# Editing a nanobody against an ArsR-type helix-turn-helix domain

The site on this target, an HTH arsR-type domain-containing protein from an unclassified Bacteroidota, posed a problem of mixed chemistry. Nonpolar side chains lay beside positive charges and flexible loops, so a binder had to cover an oily surface while accommodating its polar border. All structures and binding changes described here came from computation, not laboratory measurement.

Target sequence: MKIVFELTGVNKFQNGGLNGELNGELNKGQQKVFKEIILKPGINASLISKKLNIPFSTVDKHIRVLLKLSIIERRGSKKTGGYYAI

Starting nanobody: QVQLQESGGGLVQAGGSLRLSCAASERSVSRMTVGWFRQAPGREREFLAQIIGLVDLPYYAESVKDRTTISRDNAKNTVYLEMNNLNADDTGIYFCAASRRRRRLKEEEVDYWGQGTQVTVSS

Numbering runs sequentially along each chain rather than by an antibody scheme. At the start, the binder's CDR2 residues I52, L54, V55 and L57 lay against a helix bearing target Q31, F34, K35, I38 and L39. CDR3 reached target I86, at the end of the chain. Each step edited the binder and was compared with the working design, the best found up to that point.

## The chain end and the helix face

Step 1 made R102Y in CDR3, and the binder was predicted to end up binding better. The arginine had packed on target F34 and formed a backbone-to-backbone hydrogen bond with I86. Tyrosine kept both and added target I71 as the pose shifted, suggesting that a ring suited this nonpolar patch. The edit entered the working design.

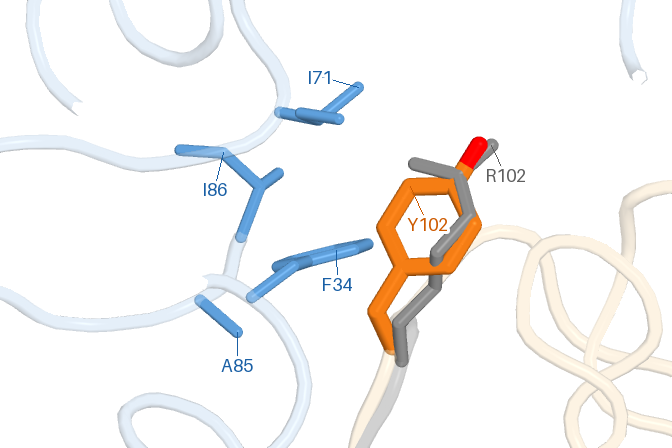
R102Y beside target F34, I71, A85 and I86, with the old side chain gray, the new one orange and target residues blue. In every panel, a dashed line is a polar contact in that particular model; the discussion ignores those that don't recur across predictions.

In step 2, I52T in CDR2 looked like a non-event for predicted binding. Isoleucine had rested on target I38, which the smaller, more polar threonine only grazed. The pose moved and binder R103 met target I86, perhaps offsetting the loss. I52 stayed.

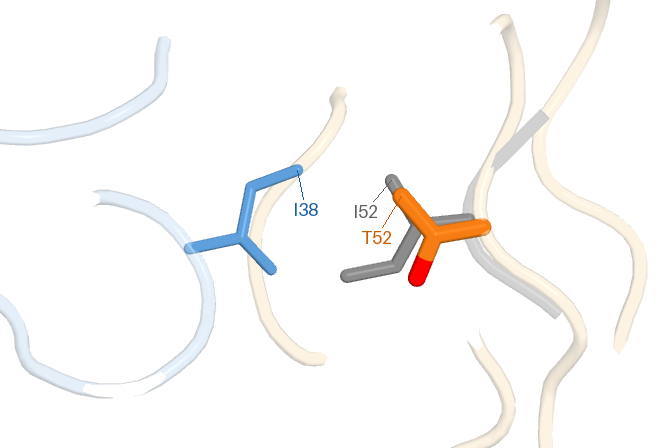
I52T beside target I38.

For S30D, L54R and L57E in step 3, the computed verdict was worsened binding. Binder position 30, in CDR1, had no steady contact either way. R54 kept target F34, added L26 and I71, and hydrogen-bonded to the G24 backbone. E57 formed a salt bridge with target K35 and kept L39 but lost I38. Placing charges on nonpolar surface may have cost more than the new contacts returned, though no edit was isolated. None was kept.

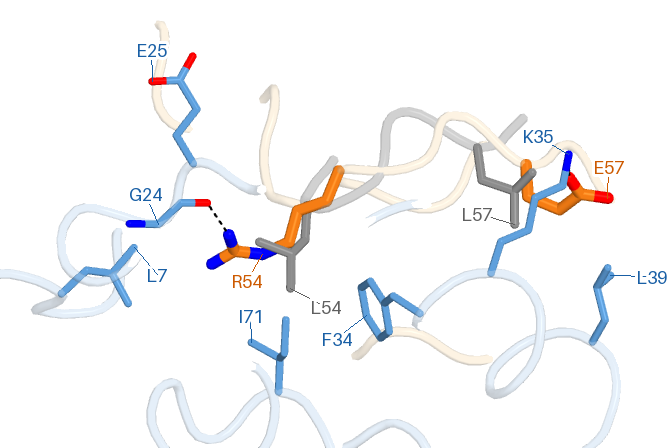
L54R and L57E among target G24, F34, K35, L39 and I71.

Step 4 combined R31L, L57F and Y102E, and was flagged as probably far looser than the working design. No reliable pose emerged, so the new contacts were unknown. Glutamate put a charge where the tyrosine had covered target F34 and I71, a plausible cause, but the other edits could have contributed. The set was dropped.

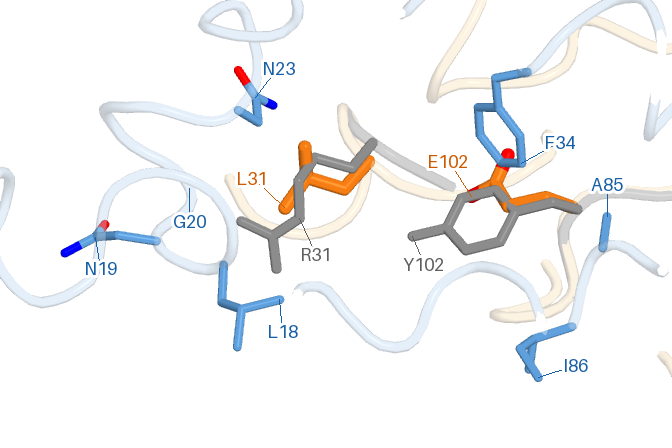
Y102E and R31L laid onto the earlier design's pose, near target N23, F34 and I86.

Step 5 made L57F alone, which was expected to weaken binding. Phenylalanine retained the leucine's contacts with target I38 and L39 and added K35, in a shifted pose. The contacts did not explain the loss, although a rigid ring may have fitted the helix less well than a branched chain. L57 stayed.

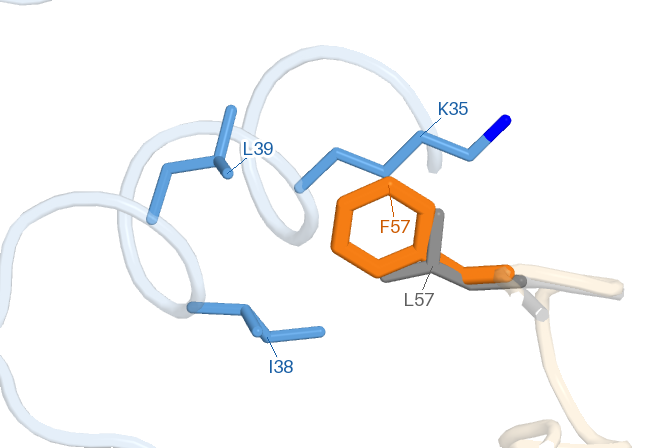
L57F against target K35, I38 and L39.

## The surface around target F34

With R31K, Y102D and R104Q in step 6, the binder was predicted to hold the target far more loosely, and could not be placed reliably. Binder R31 and R104 had only brushed target N23 and L39, respectively. Suspicion therefore fell on the short, charged aspartate replacing the ring at 102, though it was not tested alone. All were discarded.

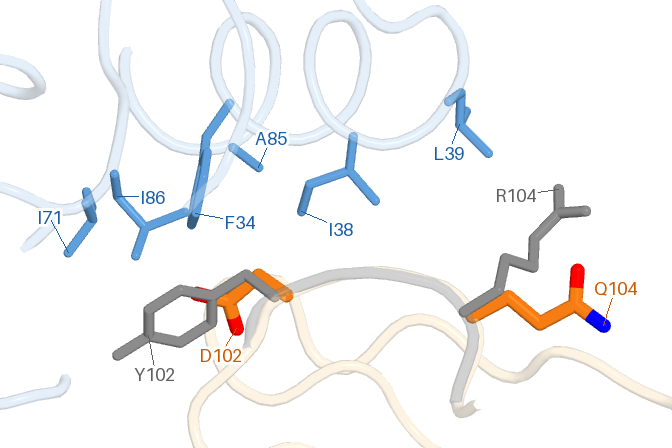
Y102D and R104Q laid onto the earlier design's pose, near target F34, L39, I71 and I86.

As for L54D, V55I and L57R in step 7, modelled binding ended up far worse, again without a dependable pose. The original residues had together covered target Q31, F34, K35, I38 and L39. Exchanging both leucines for charged residues probably spoiled that nonpolar face, and arginine may also have been repelled by target K35. The working design was unchanged.

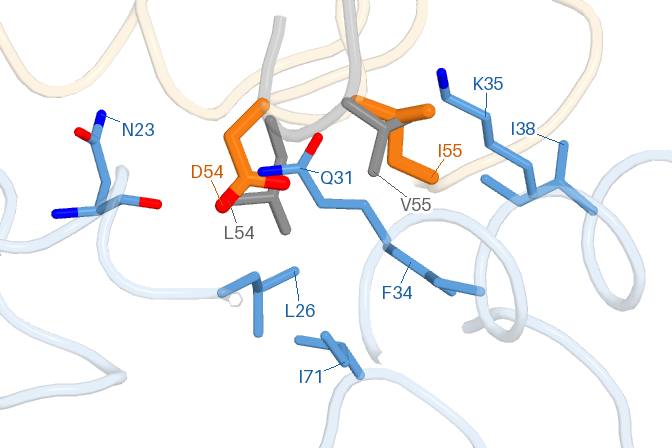
V55I and L54D laid onto the earlier design's pose, near target Q31, F34, K35 and I71.

R31H, in step 8, appeared to make little difference to predicted binding. Arginine had skimmed target N23, and histidine skimmed N23 and G24 in a shifted pose. Such light contact with a loop probably contributed little either way. R31 stayed.

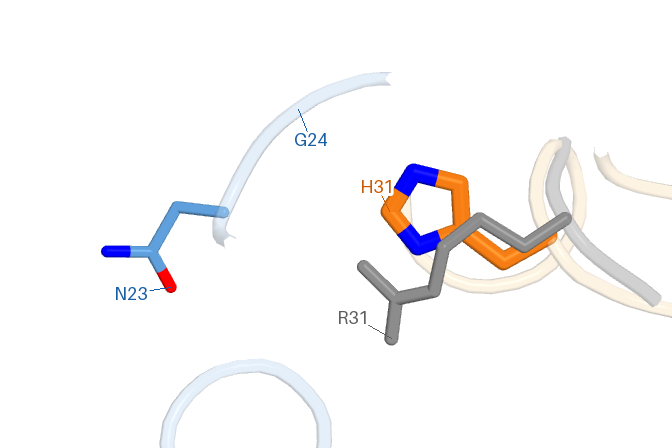
R31H near target N23 and G24, with the old binder laid onto the new pose.

The verdict on step 9, with L54F, R101G and R104P, was a decline in predicted binding. F54 reached beyond target F34 to G24, L26 and I71. In CDR3, however, G101 gave up most of the arginine's packing on target I86, and P104 made no steady contact. Glycine and proline change backbone flexibility, so they may have masked a useful ring at 54. New contacts from binder R31 and R103 did not rescue the set, which was dropped.

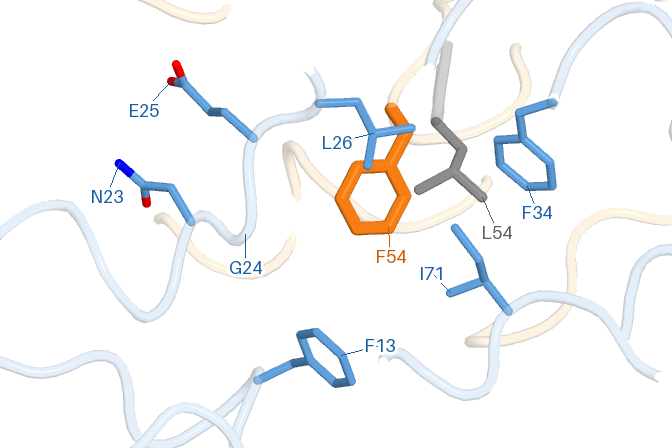
L54F among target G24, L26, F34 and I71.

Step 10, L57S, came out as probably far looser than the working design. Serine lost the packing on target I38 and L39 and merely brushed K35 as the pose moved. A small polar side chain evidently could not cover that stretch of helix, and L57 was retained.

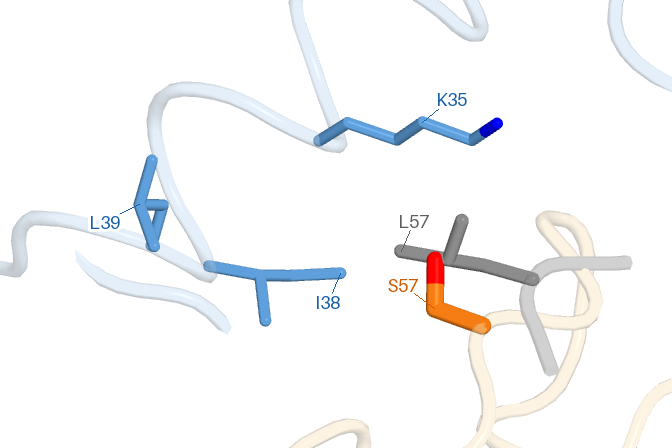
L57S beside target K35, I38 and L39.

In step 11, L54Y was expected to strengthen binding. Leucine had packed only on target F34, whereas tyrosine also reached G24, L26 and I71. The pose adjusted, bringing binder R31 onto target G24. The larger ring probably filled the space between helix and loops more completely. It joined Y102 in the working design.

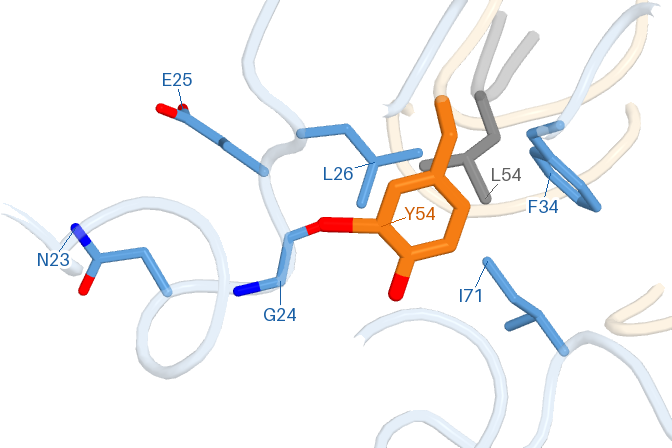
L54Y among target G24, L26, F34 and I71.

With Y102R, step 12 restored the original arginine and was modelled as binding far more loosely. The pose shifted, yet arginine kept the packing on target F34 and I71 and the backbone bond to I86. The contacts alone did not account for the drop, but it agreed with step 1 in favoring a neutral ring over a charged chain here. Y102 stayed.

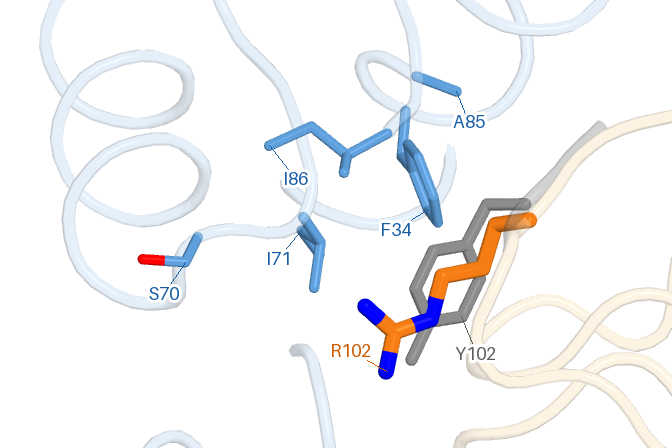
Y102R beside target F34, I71 and I86.

## The helix border and flanking loops

After V55T, Y59F and S99A in step 13, the binder was predicted to bind better. T55 kept target F34 and K35 but let go of Q31. F59, lacking the tyrosine's hydroxyl, packed on target I38 where Y59 had made no steady contact. Position 99 in CDR3 remained out of steady contact. Binder D56 gained a salt bridge with target K35, while binder R101 lost its packing on I86. The new packing and charge pair were plausible causes, but no single edit could be credited. All three were carried forward.

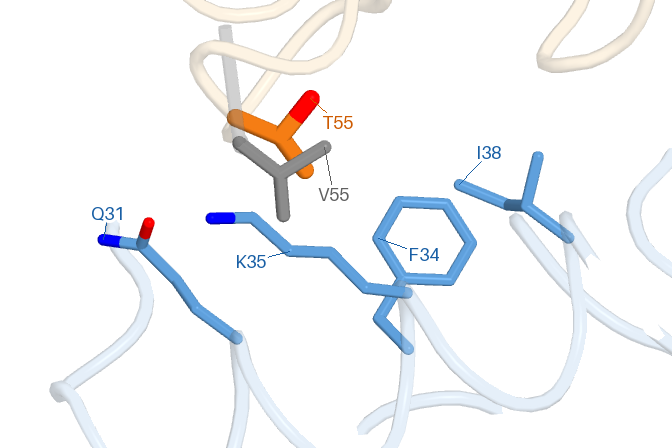
V55T beside target Q31, F34, K35 and I38.

Step 14, comprising R31K, F59Y and R101N, amounted to a large loss in computed binding. By then binder R31 had a salt bridge with target E25, which lysine lost while staying against G24. Y59 lost target I38, and position 101 only grazed I86 before and after. Binder Y102 and R103 gained contacts with I86 in the shifted pose, apparently too little to compensate. The edits were not kept.

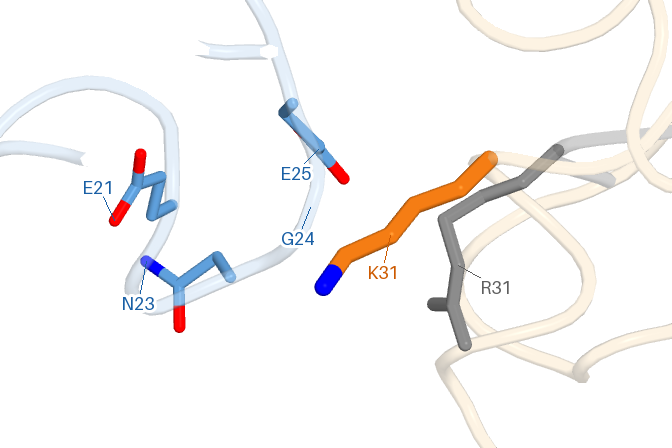
R31K near target N23, G24 and E25.

For Y54E, R100G and Y102F in step 15, the modelled verdict was sharply worsened binding. Y54 had by then covered target L26, F34, L69 and I71, and glutamate kept only L26 and F34. F102 preserved the tyrosine's contacts, and G100 grazed target I86 as the arginine had. Trading the ring at 54 for a charge was the likeliest cause, though it was not isolated. The set was dropped.

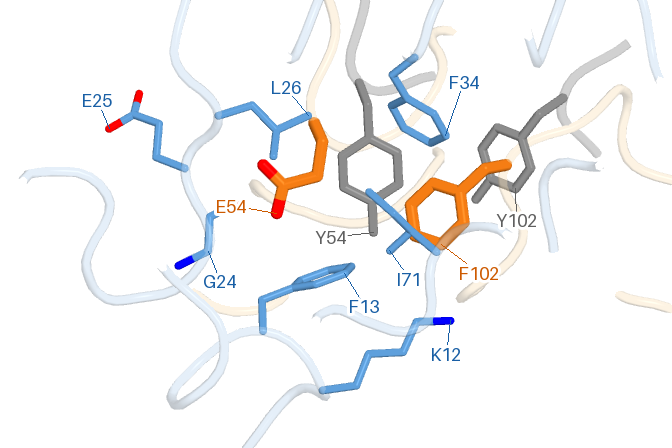
Y102F and Y54E among target L26, F34 and I71.

Step 16, R103G, was probably indistinguishable from the working design in binding. The arginine had sat near the like charge of target R75, while glycine lightly touched I86. Removing that possible repulsion brought no evident benefit, so R103 stayed.

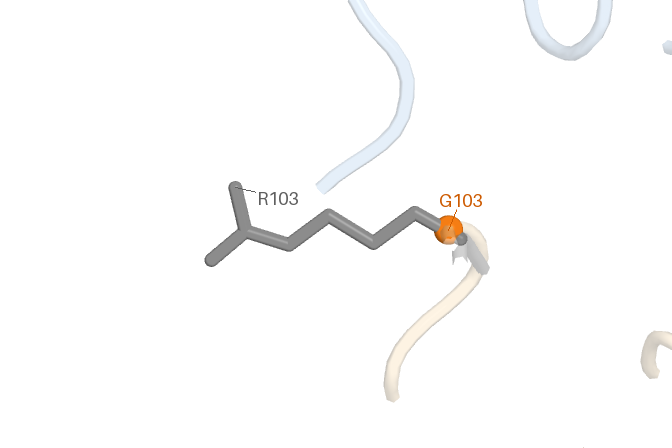
R103G with the old binder laid onto the new pose and no target residue close enough to be drawn.

R101N alone, in step 17, was expected to weaken binding. Both residues only grazed target I86, so the contacts offered no explanation. The arginine may have supported the shape of CDR3, and its removal may have contributed to the losses in steps 9 and 14. R101 was kept.

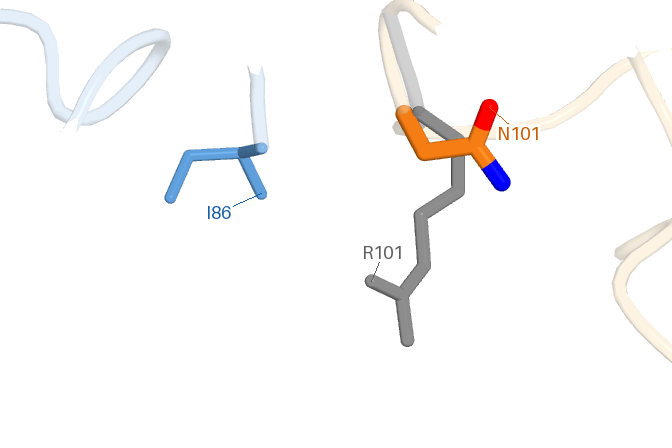
R101N near target I86.

With I52V in step 18, the binder was predicted to hold the target much as before. Valine, one carbon smaller, still packed on target I38, suggesting some latitude in size here. I52 stayed.

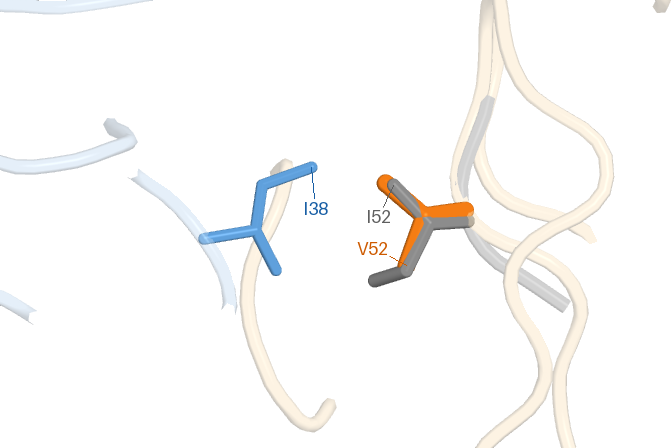
I52V against target I38.

As for S28T in step 19, predicted binding ended up about the same. Neither residue at this CDR1 position made steady contact with the target, and the edit was not adopted.

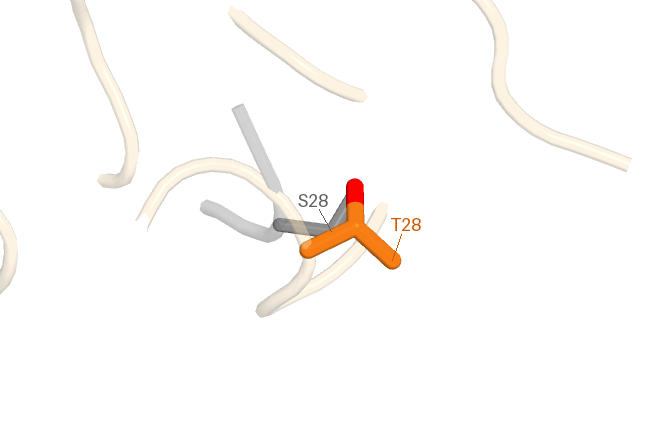
S28T, with no target residue close enough to be drawn.

## The whole interface

The best design was the one from step 13, carrying L54Y, V55T, Y59F, S99A and R102Y. It was predicted to bind far better than the start, with a confidently modelled interface.

Final nanobody: QVQLQESGGGLVQAGGSLRLSCAASERSVSRMTVGWFRQAPGREREFLAQIIGYTDLPFYAESVKDRTTISRDNAKNTVYLEMNNLNADDTGIYFCAAARRYRRLKEEEVDYWGQGTQVTVSS

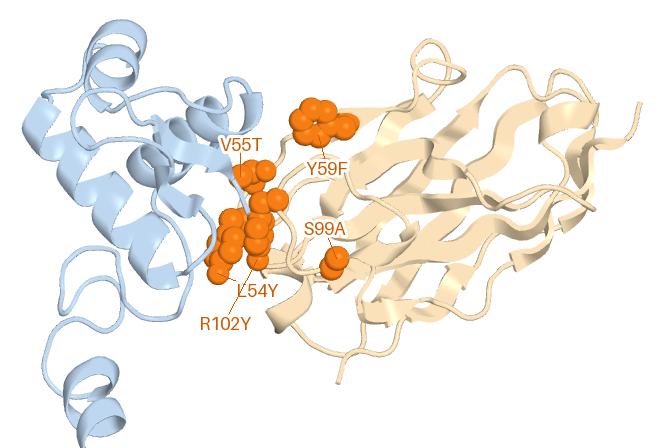
The final complex, with the target pale blue, the binder pale orange and side chains that differ from the start as orange spheres.

The predictions favored aromatic cover over target F34 and I71. Tyrosine at binder 54 and at 102 each helped as a single edit, and position 102 also made the backbone bond to target I86. Phenylalanine was tried at these positions only alongside other edits, so the need for the hydroxyls remained open. Over target I38 and L39, binder 57 did best as leucine, with phenylalanine worse and serine far worse. Binder I52 and F59 also covered target I38, and 52 tolerated valine or threonine.

In the favored design, binder T55 lay on target F34 and K35, and charge pairs sat at the border: binder D56 with target K35, and binder R31 with target E25. Their separate contributions were not established. Binder R101 was worth keeping despite its light contact, while the single edits at 28 and 103 mattered little. The predictions argued for avoiding charged residues at binder 54, 57 and 102, since every variant that introduced one fared worse, even when it made a new salt bridge or hydrogen bond.